# Designing a minibinder against a Sphingobacterium cupin

This site on a cupin from Sphingobacterium poses a mixed chemical problem. A strand offers backbone groups for hydrogen bonding, nonpolar side chains lie along and beside it, and the neighbouring loops carry lysines and a histidine. A binder has to cover the greasy surface while leaving the polar groups with partners or access to water.

Target sequence: MKTKTKNTPLSLYTALVFDKNKPLVALILETPMTKELRICLFEGVIIKDHKSPFPIVIHVQEGTMELGVEGDSFAMVKGDLICLEGGVMHNLKALENTIVRLSILKEDKLERVEQVINGN

Starting minibinder, 63 residues: LTREQWDQLEDLLKIFFFAKEVEVEQTGDGEFYAVVTDQDGKVDEWDVWANFDTITIGVDYRN

Predicted structure:
């Protein structure tokens, strides 16, 4: 599965499935720099507070969700996206069936940068 | 599971949870138990379902 991105389009809608009790997470696309995840959230499903050590982009492809960010709350609808800096606590709650695309930097690249920064 | 399937499962769990380390044990057909250590060293336990044809996981907090 760790092949480079091909020059062929993919769809976030392939094999869509929701589970009323838990998020369903699929790896849709992998590039040399990023992993692109699809998260399917049935209405009411919550992803509890956690944080990434690296910046992430959260994009709402379909639906509506509430995004909690360090005590603030944002309603995000289809087409909305947000960049969260590394270390920022966040949580998600689907207000209807929601499809989220999550873009994450690959660990190898950020580990090298962190080593340089932390050496200061 | 094949080596590739184990790698896919562990990799997706590490990515989704932003984990420092994951330890995974199969508990049934398509069912797994995962011990996830985050970057701060906090440990949580999860019940995991996986479909390897679609590279999809479902995760339920165990504790």
């Amino acid at each position: 599965m760790k092949t480079k991105t091909k020059n062929t389009p993919l769809s976030l809608y392939t094999a869509l499935v929701f589970d009323k009790n838990k998020p369903l997470v699929a790896l849709i696309l992998e590039t040399p720099m990023t992993k692109e995840l699809r998260i399917c959230l049935f209405e009411g499903v919550i992803i509890k507070d956690h944080k990434s050590p690296f910046p992430i982009v959260i994009h709402v492809q379909e639906g509506t969700m509430e995004l909690g960010v360090e005590g603030d709350s944002f309603a995000m609808v289809k087409g909305d996206l947000i960049c969260l800096e590394g270390g920022v606590m966040h949580n998600l709650k689907a207000l209807e069936n929601t499809i989220v695309r999550l873009s994450i930097l690959k660990e190898d690249k950020l580990e090298r940068v962190e080593q340089v920064i932390n050496g200061n | 599971l094949t080596r590739e399937q184990w790698d896919q499962l562990e990799d997706l769990l590490k990515i989704f949870f932003f984990a420092k380390e994951v330890e995974v044990e199969q508990t049934g057909d398509g069912e797994f138990y995962a011990v996830v250590t985050d970057q701060d060293g906090k440990v949580d336990e999860w019940d995991v379902w996986a479909n390897f044809d679609t590279i999809t996981i479902g995760v339920d907090y165990r504790n």

All structures and changes in binding described here are computed predictions, not measurements.

In the starting design, the binder's fourth strand pairs with a target strand, with backbone hydrogen bonds from I55 to target L27 and from I57 to target V25. The binder's first helix lays L12, I15 and F16 against largely nonpolar residues, and F18 reaches the target from the loop that follows. Each candidate is made from the best design so far, the incumbent, and compared with it. Target residues are labelled as such, and all others belong to the binder.

## 1. D11->Y and V59->T

D11, in the first helix, forms a salt bridge with target K35, while V59, in the fourth strand, only grazes target K22 and P23. Together the mutations are predicted to be deleterious, and no reliable bound structure emerges. Tyrosine gives up a charge pair and threonine makes a nonpolar position polar, so either could be responsible.

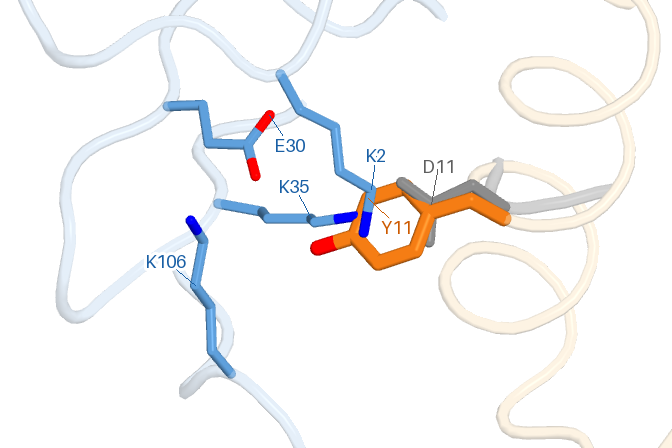
D11->Y is overlaid on the earlier design's pose near target K2, E30, K35 and K106, with the old side chain gray, the new one orange and target residues blue. Here and below, any dashes link polar atoms that lie close in one sampled model; some don't hold up in repeat predictions, and the text doesn't count them.

## 2. W49->Y

W49, in the third strand, rests against target L24. The mutation is predicted to be neutral, and the incumbent stays. Tyrosine contacts target K22 instead, and V59 settles against target P23. The smaller ring seems to trade one contact for others of similar worth.

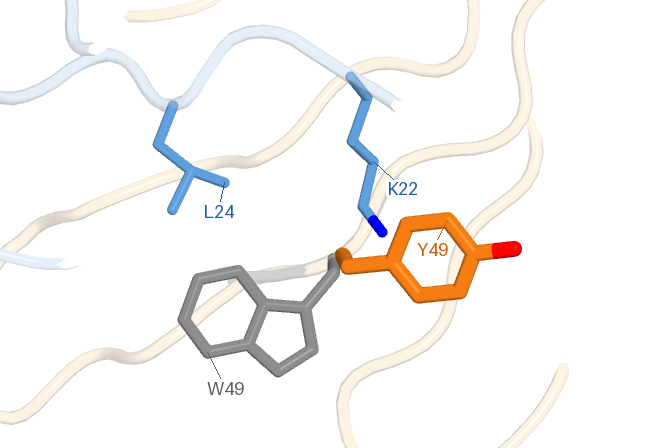
W49->Y is shown with target K22 and L24.

## 3. F18->M and I57->V

F18 nestles among target H50, K51, S52, P53, I56 and I104, and the backbone of I57 bonds to target V25. This candidate is predicted to bind worse, and its placement is uncertain. A flexible methionine may fill the space less well than a flat ring, but the shorter side chain at position 57 could also contribute.

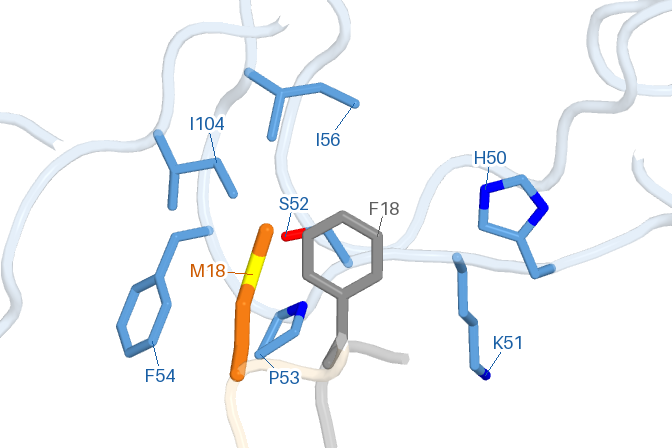
F18->M is shown with target H50 through F54, I56 and I104.

## 4. V59->T

V59, lightly touching target K22 and P23, now changes alone. The mutation is predicted to be deleterious, with no dependable pose. Threonine is close to valine in shape but replaces a methyl with a hydroxyl, which suggests that nonpolar character matters here. This mutation could account for the first candidate's result, leaving the effect of D11->Y unresolved.

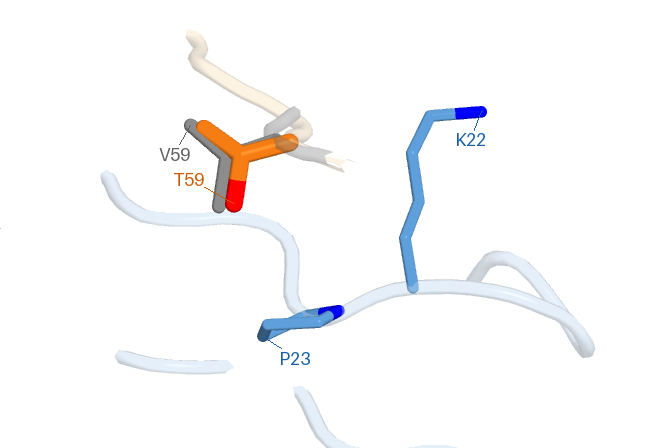
V59->T is overlaid on the earlier design's pose beside target K22 and P23.

## 5. D60->R

D60, in the fourth strand, lies against target K22. Reversing its charge is predicted to be neutral, and the mutation is not kept. Arginine only brushes target K22, while V59 gains a backbone hydrogen bond to target P23, which may offset the looser contact.

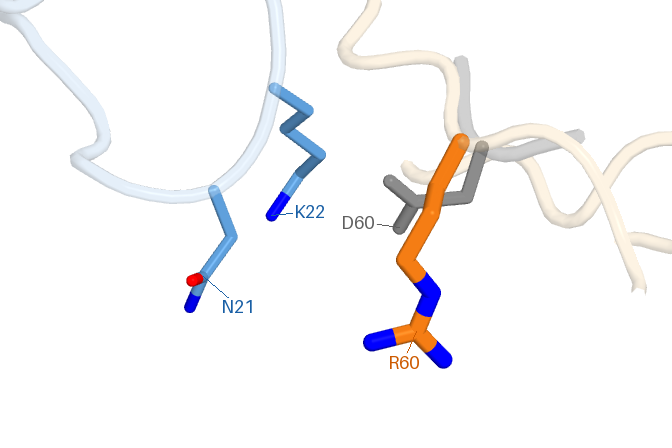
D60->R is shown with target N21 and K22.

## 6. D60->K

The same aspartate, resting on target K22, becomes lysine. The candidate is predicted to bind about as well as the incumbent, which remains in place. Lysine makes only glancing contact with target N21 and K22. Since both positive residues are tolerated, charge attraction here probably contributes little.

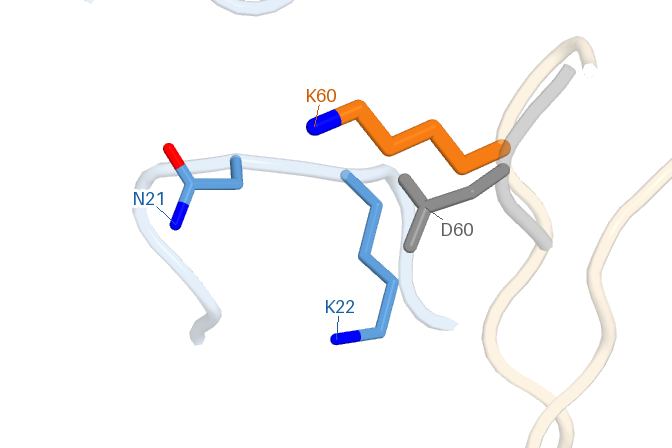
D60->K is shown beside target N21 and K22.

## 7. G30->N and D60->E

G30 sits in a loop with no lasting target contact, and D60 leans on target K22. The pair is predicted to be beneficial, and this candidate becomes the incumbent. N30 likewise has no stable partner on the target, and E60 still touches target K22, so the contacts do not explain the gain. Glutamate's longer reach or a less flexible loop might help, but neither mutation is tested alone.

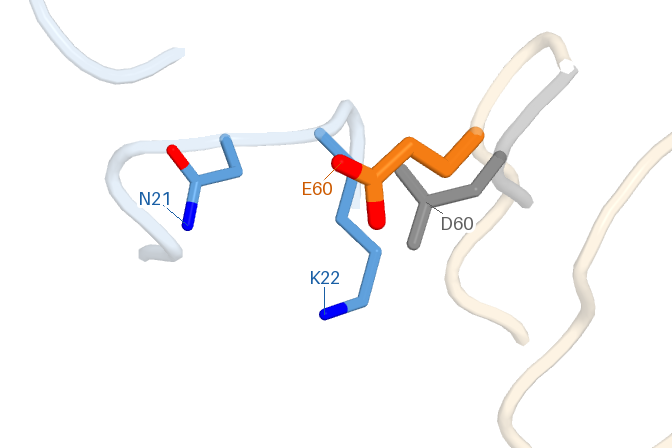
D60->E is shown with target N21 and K22.

## 8. T56->W

T56 lies between the hydrogen-bonding residues I55 and I57 and contacts target A26. With tryptophan there, the design is predicted to bind worse and cannot be placed with confidence. A plausible reason is that the paired strands leave too little room for an indole ring.

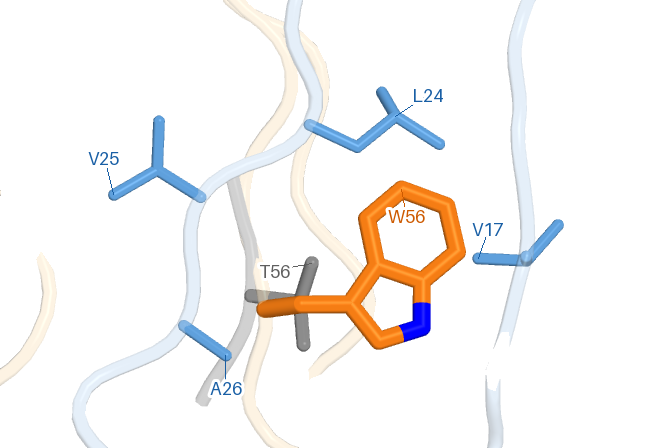
T56->W is shown with target V17, L24, V25 and A26.

## 9. D44->E

D44, in the third strand, makes no consistent contact with the target. Lengthening it is predicted to be beneficial, and the mutation is carried forward. E44 forms a salt bridge with target K48, W46 comes to rest on that same lysine, and L12 gains contact with target L27. The extra methylene probably lets the same negative charge reach a partner too distant for aspartate.

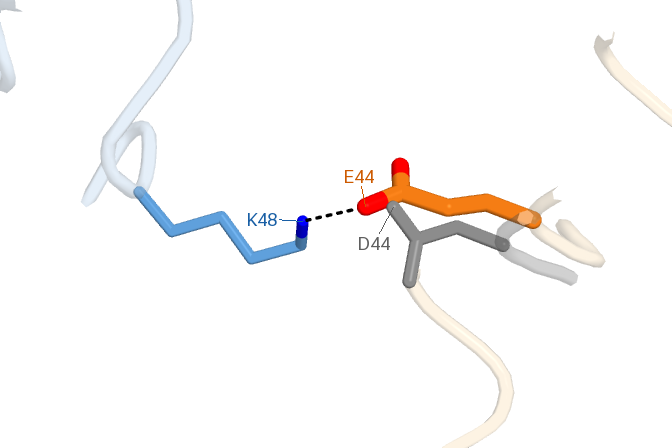
D44->E is shown with target K48.

## 10. F16->W

F16, in the first helix, sits on a nonpolar patch formed by target V25, I39 and I47. The mutation is predicted to be deleterious. Tryptophan keeps those partners and adds target L37, but F18 loses target H50 and I56. The larger ring may shift the adjoining loop, so that a local gain costs more elsewhere.

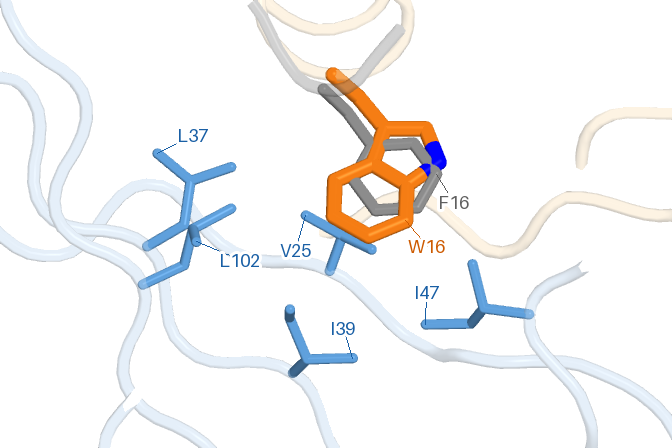
F16->W is shown among target V25, L37, I39, I47 and L102.

## 11. I57->L and E60->W

In the fourth strand, I57 pairs with the backbone of target V25 and E60 touches target K22. This candidate is predicted to bind far worse, and it has no trustworthy pose. Leucine favors strands less than the beta-branched isoleucine does, and tryptophan puts bulk beside a polar loop. Either might disturb strand pairing.

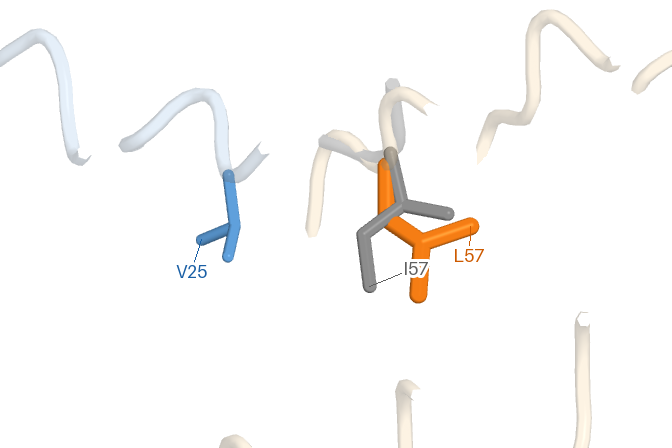
I57->L is shown with target V25.

## 12. V59->I

In the incumbent, V59 makes a backbone hydrogen bond to target P23. Adding one carbon to its side chain is predicted to be deleterious. The bond survives, but L12 loses target L27, perhaps through a small shift of the binder. Taken with the threonine result, this suggests that position 59 needs both valine's size and its nonpolar character.

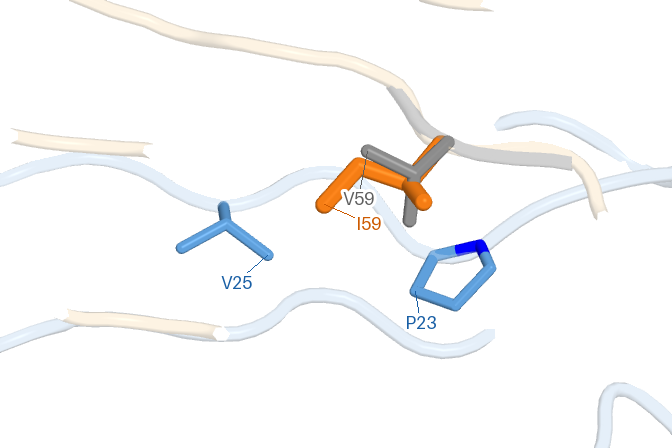
V59->I is shown with target P23 and V25.

## 13. L12->I and V59->F

L12, in the first helix, contacts target L27, and V59 bonds to the backbone of target P23. The combination is predicted to be strongly deleterious. I12 touches target V25, A26 and L27, while F59 presses on target P23 and V25 without the backbone bond. F18 loses target H50, and both E44 and W46 lose target K48. Bulk at position 59 may push the binder out of alignment, although the altered branching at position 12 could share the blame.

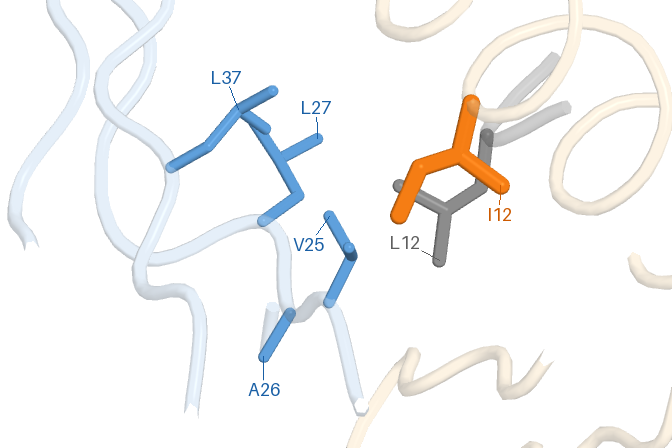
L12->I is shown with target V25, A26, L27 and L37.

## 14. F16->W and F18->W

F16 covers target V25, I39 and I47, while the incumbent's F18 meets target H50, S52, P53, I56 and I104. With both rings enlarged, the design is predicted to bind far worse. W16 keeps its partners, but W18 touches only target S52, P53 and F54. The L12 contact with target L27, the E44 salt bridge and the V59 backbone bond also disappear. The decline exceeds that of F16->W alone, suggesting that tryptophan fits poorly at position 18.

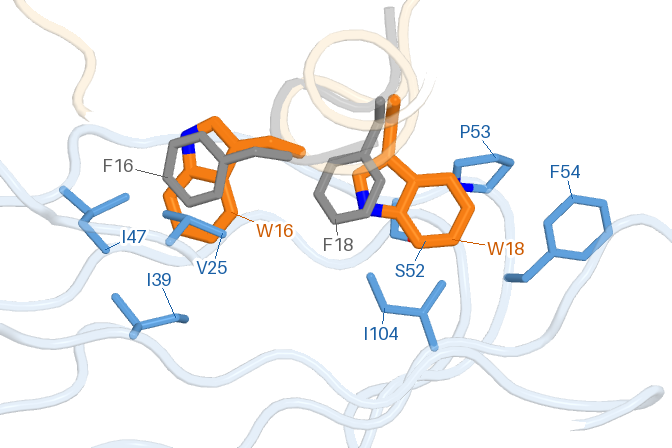
F18->W and F16->W are shown with target V25, I39, I47, S52, P53, F54 and I104.

## 15. F18->I

F18 spans from target loop residues H50, S52 and P53 to target strand residues I56 and I104. Isoleucine here is predicted to be strongly deleterious. It retains only target S52 and P53, and L12 loses target L27. Being hydrophobic is apparently not enough, as the position seems to need the reach and shape of a phenyl ring.

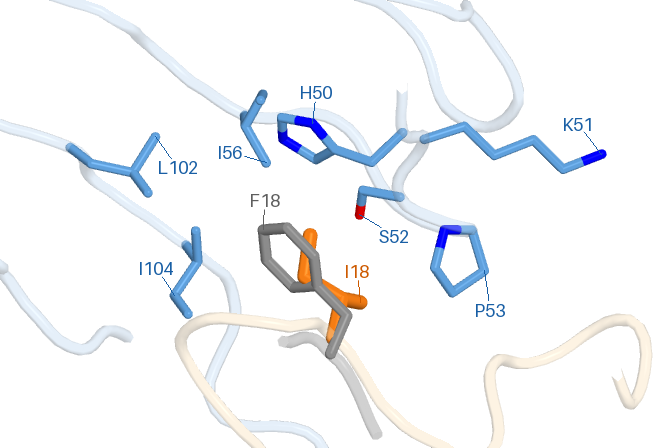
F18->I is shown with target H50 through P53, I56, L102 and I104.

## 16. L12->F

L12 lies against target L27. Its replacement by phenylalanine gives a candidate that is predicted to bind far worse, with no well-defined pose. A rigid ring may be too large for the space between the binder's helix and the target's strand, though no contacts are available to confirm this.

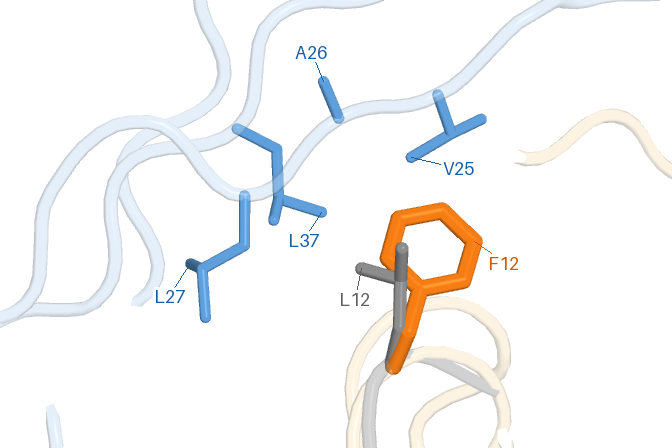
L12->F is overlaid on the earlier design's pose near target V25, A26, L27 and L37.

## 17. F17->H

F17, in the loop after the first helix, has no persistent target contact. With histidine in its place, the candidate is predicted to bind far better and becomes the incumbent. H17 lies against target K48 and H50. Elsewhere, I15 gains target I104 and loses target K35, F16 gains target P23 and loses target I39, and I55 takes over from L12 in covering target L27. A smaller, polar ring probably suits this polar target loop better than phenylalanine does.

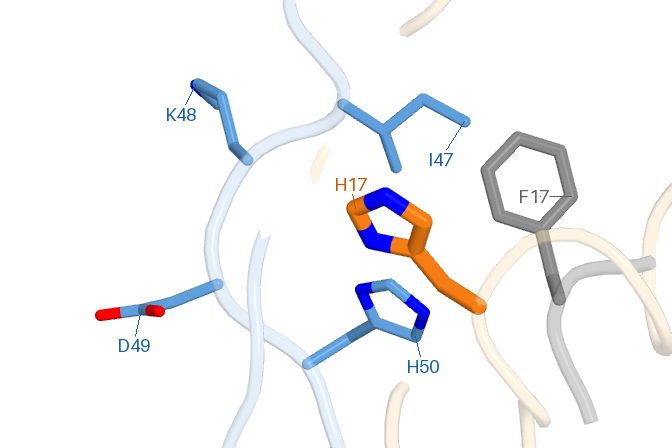
F17->H is shown with target I47, K48, D49 and H50.

## The final design

The best design is candidate 17, which carries F17->H, G30->N, D44->E and D60->E. It is predicted to bind far better than the starting design, and its interface is modelled with confidence.

Final sequence: LTREQWDQLEDLLKIFHFAKEVEVEQTGDNEFYAVVTDQDGKVEEWDVWANFDTITIGVEYRN

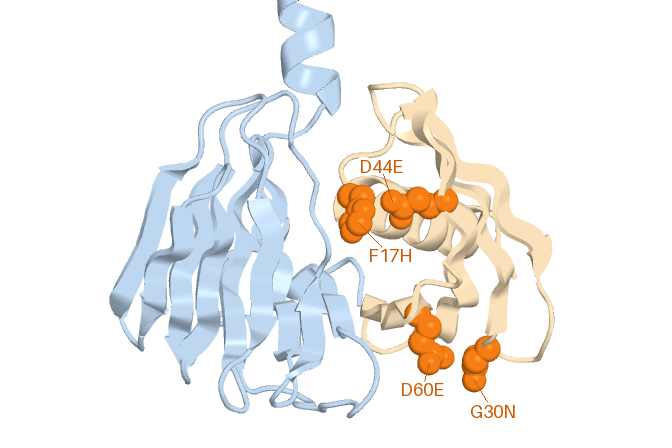
The final complex is shown with the target pale blue, the binder pale orange and the side chains that differ from the start as orange spheres.

## What this target wants from a binder

The predictions favor a paired strand, with the backbones of I55, I57 and V59 bonding to target L27, V25 and P23, respectively. Compact side chains suit this strand, notably threonine at position 56 and valine at 59. Alongside it, I15 and F16 cover nonpolar surface, and F18 bridges the target's H50 to P53 loop and its I56 and I104.

Around that core, the predictions favor polar partners for the target's basic residues. Histidine at position 17 and glutamate at 44 have the clearest support, since each helps as a single mutation. Both meet target K48, as does Y61, which also hydrogen bonds to that lysine's backbone. D11 and D40 form modelled salt bridges with target K35 and K51, although their individual worth is untested. Position 49 accepts tryptophan or tyrosine, and position 60 tolerates either charge.

The predictions disfavor added bulk at positions 12, 16, 56 and 59, a hydroxyl at 59, and every candidate that replaces F18. A larger side chain can gain contacts of its own while costing others across the interface, so a close fit appears to matter more than size.